The target is a Microbacterium protein annotated as containing a resolvase/invertase-type recombinase catalytic domain, and the sequence here may cover just one domain of it.

Target sequence: MYSFALDQYGGSAQAWGRALAHREVADAIATLEQAGATLVSLVDATDWRSEGFRALHEMLARVRDDTGAQVGSLRIRQWELEGSE

Starting antibody Fv, with heavy and light variable domains: VH: QVQLVESGGGVVRPGRSLRLSCAASGFTVGNYYMNWVRQAPGKGLEWVAYILGDGGKKYYRDSVKGRFTISRDDSKNTLYLQMNSLRTEDTAVYYCARLHYQYVSPSIPAFTIDVWGLGTTVTVSS VL: DIVMTQSPLSLSVTPGEPASISCRSSQSLLNSDGKTYFDWYLQKPGHSPQLLIYLVSNRASGVPDRFSGSGSGTEYTLKISRVEAEDVGVYYCMQIWRGIITFGQGTKLEIK

Predicted starting complex, target first:
């Protein structure tokens, strides 16, 4: 009886932990995708030929690409969580 | 100037081991999804394995699971493929490839393989 | 495992004529994020592969508009409206579904 009750609570805790992780991954993706969309606009807006805007453009493109890498990591983690459900 | 350079290929007998290396320059391997893709003589491309940028979670094609290990040394900016229990069907040119989730153009992000090495040849024969 | 089957495996085309390459997957490639990660790559003789098309139909930067991709579900097509000498090589479809990567067998394109 006591052992059975602990198994039920352990199972519930594990299910709760997966649900929280799934939500946290989804929230992080949504936030980063919003940042990525903004960065795409800024990269496009700074695509000028002047030397000063070139440096800013290249920096923004690097940040956009780094943001994409983070989204990609979270997408793969999200797929792992879906496969373990 | 992003570059990938593979090394460690050679001729070995079945059942032996080899370790391939891929030295990266122009970017940090730990920030990307690094892959091994192979191409048997006269055949097509075959994905082998990749490793995630963070904590290094590893993924393998079924035919190499348990025999091959992908790994990364961030201090050397180098990707590795440890190949144990080699078989004749493992004979191929092995490419290092960078998988990137990026805004290729226009504003649509996608997984693409945007950088490839020149390859290193592995020949497994008796 | 997802199997990607290309046809034809070899194609010989007169310069200026169209070419069409098909790729069939053993299952739907739609991921849970609503995207289909399906690419076309070209490996020119003596070179490493290069990206042509991503997400089914989007041309990579610098790829001429004579290349187009289409498809959905399990059926995908690469079309070249007018083949040029520089288009010679082997064309591969590639997919990513739940983090698993698979290539097609390749289609060798040659000039008559």
């Amino acid at each position: 009886m006591y052992s059975f009750a602990l198994d039920q609570y352990g199972g519930s805790a594990q299910a709760w932990g997966r649900a929280l992780a799934h939500r946290e991954v989804a929230d992080a993706i949504a936030t980063l995708e919003q940042a990525g969309a903004t960065l795409v606009s800024l990269v496009d807006a700074t695509d000028w030929r002047s030397e000063g805007f070139r440096a800013l453009h290249e920096m923004l493109a690097r940040v956009r690409d780094d943001t994409g890498a983070q989204v990609g990591s979270l997408r793969i983690r999200q797929w792992e969580l879906e496969g373990s459900e | 100037q992003v570059q990938l350079v593979e090394s460690g290929g050679g001729v070995v007998r079945p059942g032996r081991s080899l370790r391939l290396s891929c030295a990266a320059s122009g970017f940090t391997v730990g920030n990307y999804y690094m892959n091994w893709v192979r191409q048997a003589p006269g055949k097509g491309l075959e994905w082998v394995a990749y490793i995630l940028g963070d904590g290094g979670k590893k993924y393998y094609r079924d035919s190499v699971k348990g025999r091959f290990t992908i790994s990364r040394d961030d201090s050397k900016n180098t990707l590795y493929l440890q190949m144990n229990s080699l078989r004749t069907e493992d004979t191929a040119v092995y490419y290092c490839a960078r998988l990137h989730y990026q805004y290729v153009s226009p504003s649509i992000p996608a997984f693409t393989i945007d950088v490839w090495g020149l390859g290193t040849t592995v020949t497994v024969s008796s | 495992d997802i199997v990607m089957t290309q046809s034809p495996l070899s194609l010989s085309v007169t310069p200026g004529e169209p070419a069409s390459i098909s790729c069939r997957s053993s299952q739907s490639l739609l991921n849970s994020d609503g995207k289909t990660y399906f690419d076309w790559y070209l490996q020119k003789p003596g070179h490493s592969p290069q990206l042509l098309i991503y997400l089914v139909s989007n041309r990579a930067s610098g790829v001429p508009d004579r290349f187009s991709g289409s498809g959905s579900g399990t059926e995908y097509t690469l079309k070249i409206s007018r083949v040029e000498a520089e288009d010679v090589g082997v064309y591969y479809c590639m997919q990513i579904w739940r983090g698993i990567i698979t290539f097609g067998q390749g289609t060798k394109l040659e000039i008559k």

The site is helical. Its main stretch runs from target Arg64 to Gly83, and a neighboring patch includes Glu33, Gly36 and Val40. Target Gly68 and Gly72 leave room for a ring to lie close to the helix, while Ile76 and Trp79 offer hydrophobic surface among the charged Arg75, Glu80 and Glu82.

In the starting design, heavy CDR3 lies across the glycines, heavy CDR1 and CDR2 meet target Ile76, and the light chain gathers around target Arg75 and Trp79. Antibody residues are marked heavy or light and numbered sequentially along each chain. All structures and changes in binding described here come from computation, not from experiment. Each candidate is compared with the reference, the best design up to that point.

The first candidate carries heavy Y33R, replacing a CDR1 tyrosine that rests against target Ile76. It outperforms the starting design in silico and becomes the reference. The arginine still touches Ile76. Elsewhere, heavy Tyr103 gains a hydrogen bond to target Glu33 and light Asn31 gains one to target Trp79, while heavy Phe111 loses touch with Ile76. The benefit may come from a resettling of the interface, since the arginine finds no new partner.

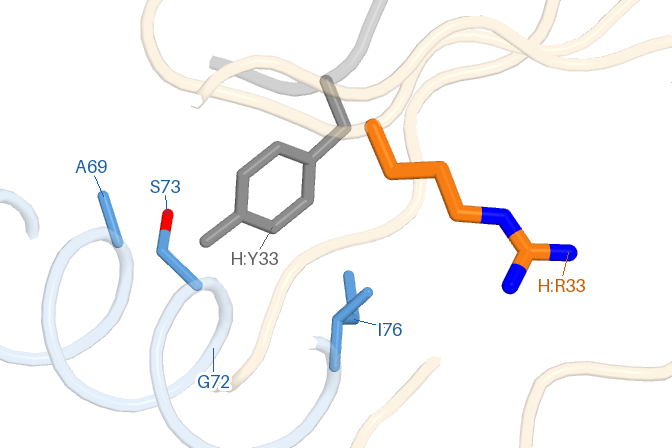
Heavy Y33R beside target Ala69, Gly72, Ser73 and Ile76, with the old side chain in gray, the new one in orange and target residues in blue. Only one of the repeated predictions is pictured each time, with dashes for its possible hydrogen bonds; the text follows the consensus of the predictions, so the two can differ.

The next candidate combines heavy F111K with light K35N. Heavy Phe111 lies against target Gly72, Arg75 and Trp79, and light Lys35 sits near the like charge of Arg75. The pair is predicted to weaken binding greatly, and the model cannot place the antibody reliably. Trading a ring for a positive charge beside Arg75 is a plausible cause, though the two mutations are not separated here.

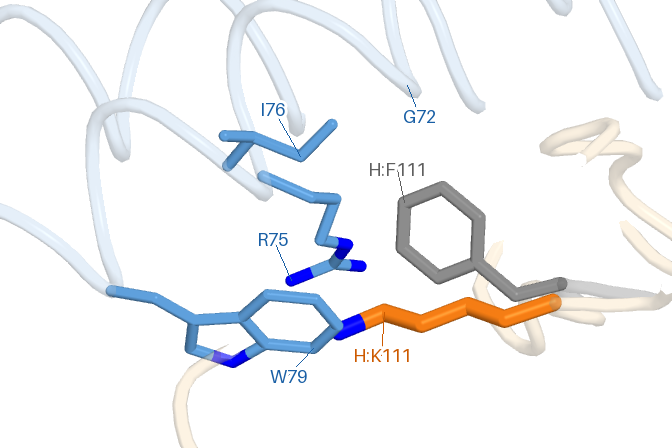
Heavy F111K, overlaid on the reference pose, with target Gly72, Arg75, Ile76 and Trp79.

Heavy Y101H alters a CDR3 tyrosine that covers target Gly68, Val71 and Gly72 and hydrogen-bonds to Glu33. By the model, this candidate is far less likely to bind. No dependable pose emerges, so the explanation is tentative: the smaller, more polar histidine probably cannot cover the helix and reach Glu33 as tyrosine does.

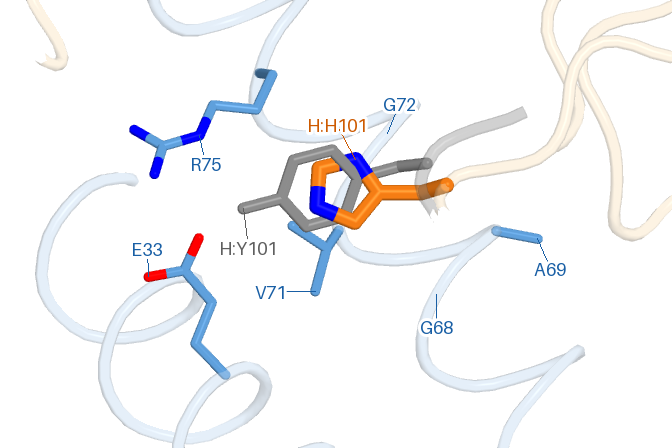
Heavy Y101H with target Glu33, Gly68, Val71, Gly72 and Arg75.

Heavy F111R, made alone, exchanges the ring that touches target Gly72, Arg75 and Trp79 for arginine. It underperforms badly in silico and yields no trustworthy arrangement of the complex. This time the loss belongs to one position, which appears to need a hydrophobic group and to tolerate a positive charge near Arg75 poorly.

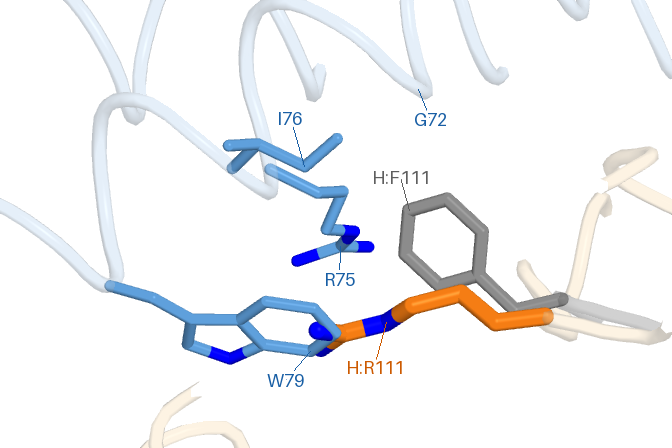
Heavy F111R, superimposed on the reference pose, near target Gly72, Arg75, Ile76 and Trp79.

Heavy Y103F removes the hydroxyl from a CDR3 tyrosine that hydrogen-bonds to target Glu33 and also contacts Gly36, Val40, Arg64, Thr67, Gly68 and Val71. The mutation is predicted to strengthen binding, and it joins heavy Y33R in the reference. Phenylalanine gives up the hydrogen bond and the Val40 contact but keeps the remaining packing. Burying a hydroxyl means stripping water from it, and the bond may not have repaid that cost, especially with heavy Tyr101 already serving Glu33.

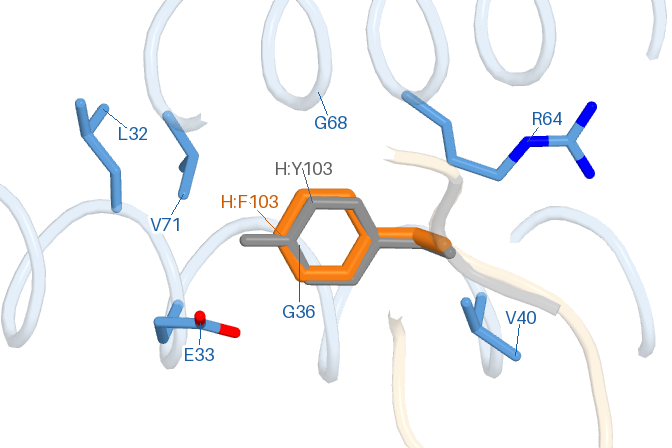
Heavy Y103F among target Leu32, Glu33, Gly36, Val40, Arg64, Gly68 and Val71.

Light Y37F and light G99L come together in the next candidate. Light Tyr37 leans on target Trp79, which light Gly99 only grazes. The result is a poorer predicted binder, so the reference stands. The phenylalanine keeps the Trp79 contact, and the leucine makes only glancing contact with target Ile76 and Trp79. Light Asp33 stops packing against target Arg75, although new contacts appear, including a salt bridge from light Lys35 to target Glu33. These mixed changes do not clearly explain the loss or assign it to either mutation.

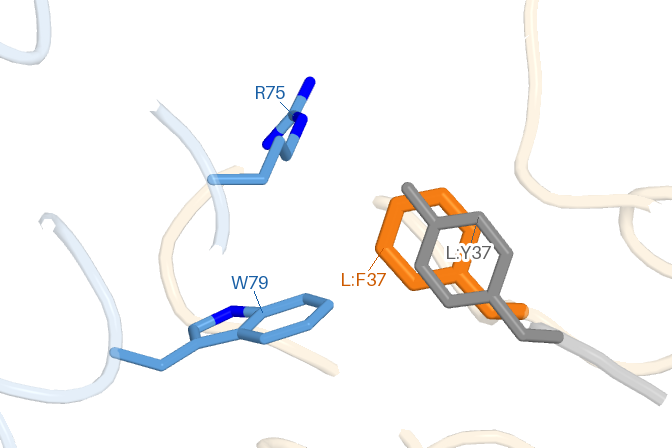
Light Y37F next to target Arg75 and Trp79.

Light D33Y replaces the CDR1 aspartate that forms a salt bridge with target Arg75. Predicted binding weakens sharply. The tyrosine lies against target Arg75 and Gln78 and hydrogen-bonds to Trp79, but it offers no negative charge. The lost pairing with Arg75 seems to be worth more than these added contacts.

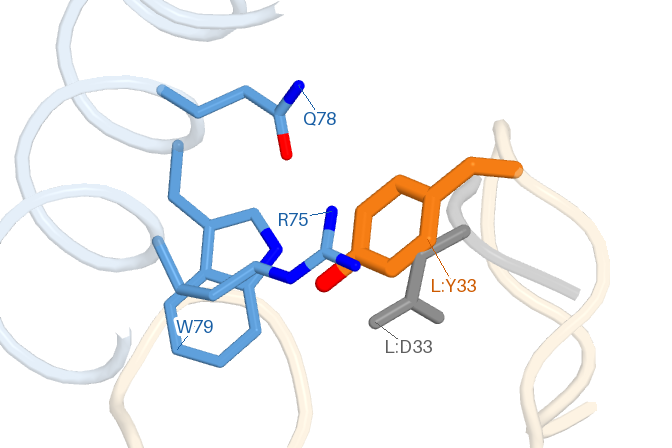
Light D33Y with target Arg75, Gln78 and Trp79.

Heavy Y101T puts a short, branched side chain in place of the tyrosine spanning target Glu33, Gly68, Val71 and Gly72. This candidate falls far below the reference in silico. Threonine still touches Gly68 and Val71 and hydrogen-bonds to the Gly68 backbone, but it reaches neither Glu33 nor Gly72. Hydrogen bonds from heavy His100 to the target Asp65 backbone and from heavy Ser105 to target Asp44 also disappear, suggesting that the tyrosine helps position the surrounding loop.

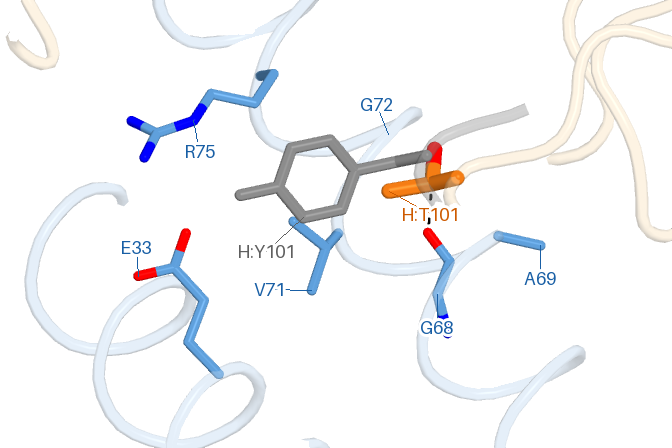
Heavy Y101T near target Glu33, Gly68, Val71 and Gly72.

Light S32G removes a CDR1 side chain that hydrogen-bonds to target Glu82. Predicted binding is essentially unchanged, and the mutation is not kept. Glycine makes no consistent target contact, while heavy Tyr101 picks up a hydrogen bond to target Arg75. Either the serine's bond is worth little, as is common where water competes, or the new bond offsets its loss.

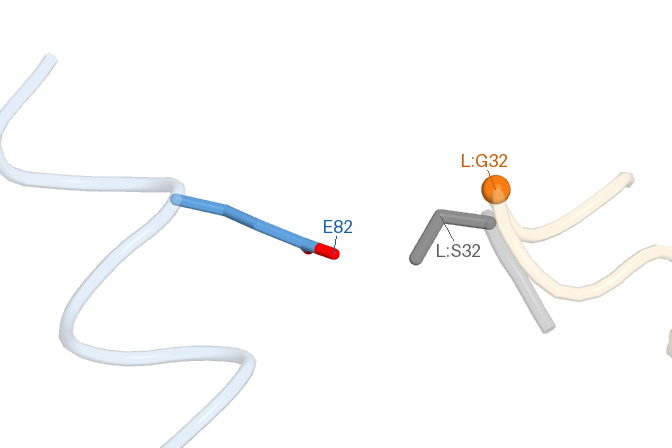
Light S32G beside target Glu82.

Another candidate pairs heavy Y101V with heavy F111Y. In the reference, heavy Tyr101 bonds to target Glu33 and covers the glycine patch, while heavy Phe111 touches target Gly72, Ile76, Arg75 and Trp79. The model rates this candidate much less likely to bind and finds no convincing placement for it. Losing the tyrosine could be enough, given the histidine and threonine results, so the effect of a hydroxyl at heavy position 111 remains unknown.

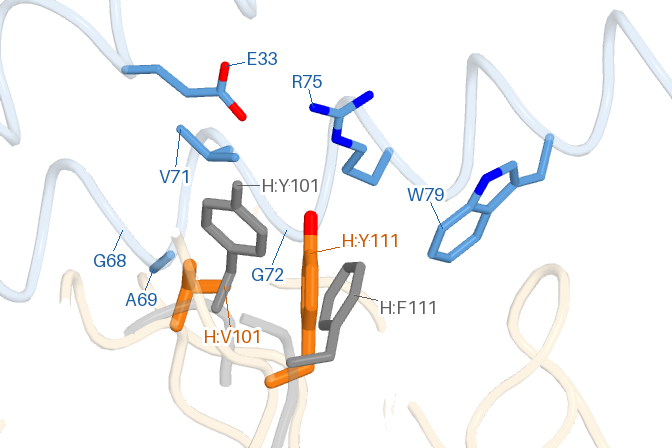
Heavy Y101V and F111Y with target Glu33, Gly68, Val71, Gly72, Arg75 and Trp79.

Light S32R swaps the serine bonded to target Glu82 for a long, positive side chain. It performs about as well as the reference in silico and is not carried forward. Arginine rests against Glu82 and forms a salt bridge with target Glu85, the last residue of the sequence. A charge pair at a probably exposed, mobile chain end may add little. With glycine also tolerated, this light-chain position looks permissive.

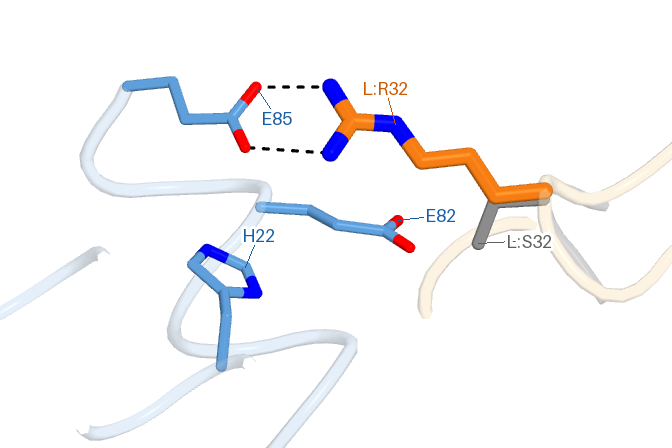
Light S32R with target His22, Glu82 and Glu85.

Heavy Y101W and heavy S105N change two CDR3 residues: the tyrosine on target Glu33, Gly68, Val71 and Gly72, and a serine that hydrogen-bonds to target Asp44. Together they give a far poorer predicted binder. Tryptophan contacts target Gly68, Val71 and Arg75 but loses Glu33 and Gly72, and asparagine has no lasting partner. Neither mutation is isolated, but the outcome fits the idea that this spot needs tyrosine's particular shape and hydroxyl.

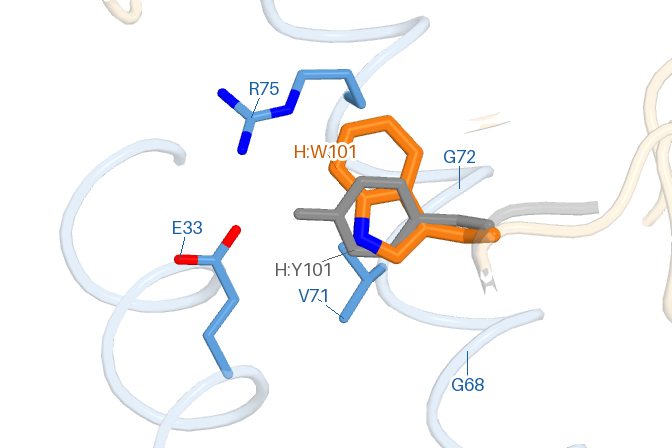
Heavy Y101W against target Glu33, Gly68, Val71, Gly72 and Arg75.

Heavy N31I and heavy R33T both fall in CDR1, where heavy Asn31 skims target Ala69 and Ser73 and heavy Arg33 touches target Ile76. This candidate outperforms the reference in silico and replaces it, keeping heavy Y103F. Isoleucine packs against target Asp66, while threonine only brushes Ser73 and Ile76. Around them, heavy Tyr32 gains a hydrogen bond to Asp66, heavy Tyr50 meets Ile76 and heavy Leu52 meets Ser73. Heavy CDR3 gives up some packing and its bond to target Asp44. The shorter threonine may let CDR1 and CDR2 settle closer to the helix, but the credit belongs to the pair.

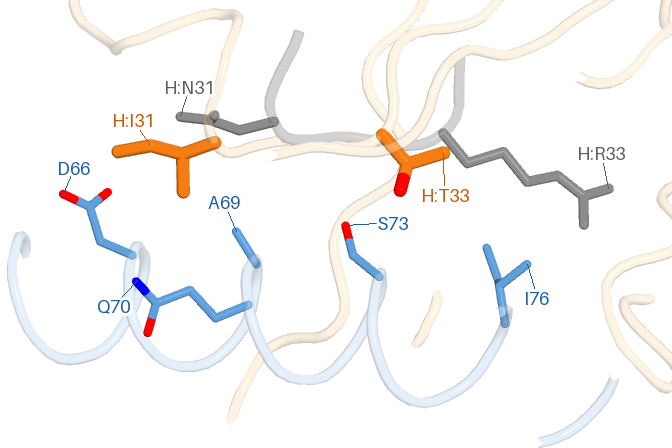
Heavy N31I and R33T along target Asp66, Ala69, Gln70, Ser73 and Ile76.

Heavy K57R changes a CDR2 lysine that forms a salt bridge with target Glu80 and lies near the positive Arg77. The model sees no appreciable change in binding, and the lysine stays. Arginine keeps the salt bridge and shifts its packing from Glu80 to Arg77, probably preserving much the same balance of attraction and repulsion.

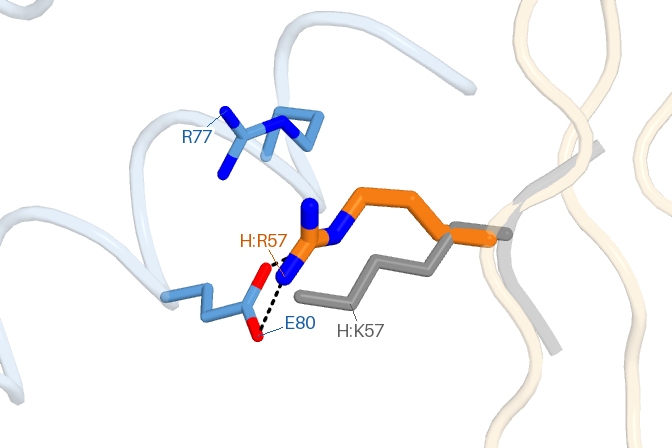
Heavy K57R beside target Arg77 and Glu80.

Heavy P106A replaces a CDR3 proline that sits against target Ala37 and Val40. This candidate is about as likely to bind as the reference, by the model, and is not adopted. Alanine retains only a faint contact with Val40, suggesting that neither the proline's packing nor its rigidity matters much.

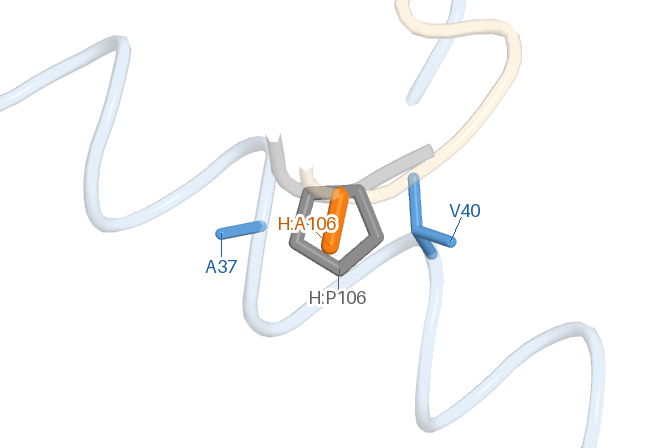
Heavy P106A with target Ala37 and Val40.

Heavy P106A is then combined with heavy Y50K. The proline touches target Ala37 and Val40, and the CDR2 tyrosine touches target Ile76. Predicted binding again holds level, leaving the reference in place. Here the alanine contacts Ala37 and the lysine contacts Ile76, while heavy Leu52 loses target Ser73. Lysine's hydrocarbon stem may supply enough of the surface that the ring provided.

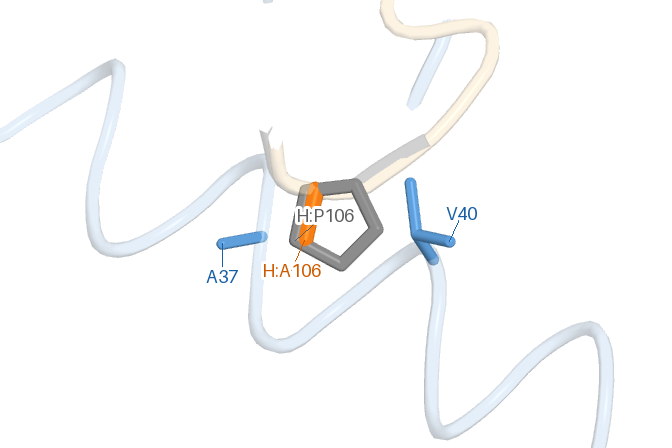
Heavy P106A in the double mutant, near target Ala37 and Val40.

The best design of the series differs from the start by heavy N31I, Y33T and Y103F. It is a far better predicted binder than the starting design, although confidence in its modelled interface is only moderate.

Its sequence is: VH: QVQLVESGGGVVRPGRSLRLSCAASGFTVGIYTMNWVRQAPGKGLEWVAYILGDGGKKYYRDSVKGRFTISRDDSKNTLYLQMNSLRTEDTAVYYCARLHYQFVSPSIPAFTIDVWGLGTTVTVSS VL: DIVMTQSPLSLSVTPGEPASISCRSSQSLLNSDGKTYFDWYLQKPGHSPQLLIYLVSNRASGVPDRFSGSGSGTEYTLKISRVEAEDVGVYYCMQIWRGIITFGQGTKLEIK

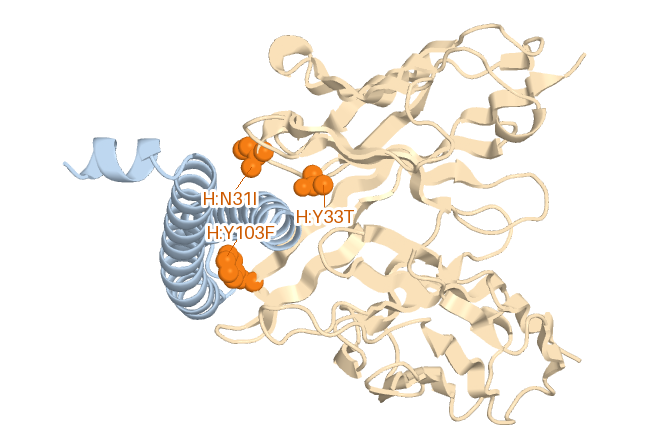
The whole final complex, with the target in pale blue, the antibody in pale orange and the side chains that differ from the start as orange spheres.

Against this target, the predictions favor aromatic rings from heavy CDR3 laid over the glycine-bearing helical surface. Heavy position 101 does best with tyrosine, which covers target Gly68, Val71 and Gly72 while bonding to Glu33. Heavy position 103 prefers phenylalanine to tyrosine near target Gly36 and Thr67, and heavy Phe111 suits the surface formed by target Gly72, Ile76 and Trp79. The light chain appears to need the negative charge of its Asp33 opposite target Arg75, with light Asn31 and Tyr37 flanking target Trp79. In heavy CDR1, the favored combination is hydrophobic Ile31 with compact Thr33, while heavy position 57 pairs with target Glu80 through either lysine or arginine.

Light position 32 and heavy positions 50 and 106 accept the substitutions tried with little predicted effect. The predictions argue against replacing heavy Tyr101, putting a positive charge at heavy position 111, combining light Y37F with G99L, or trading the salt bridge to target Arg75 for a bulky neutral side chain.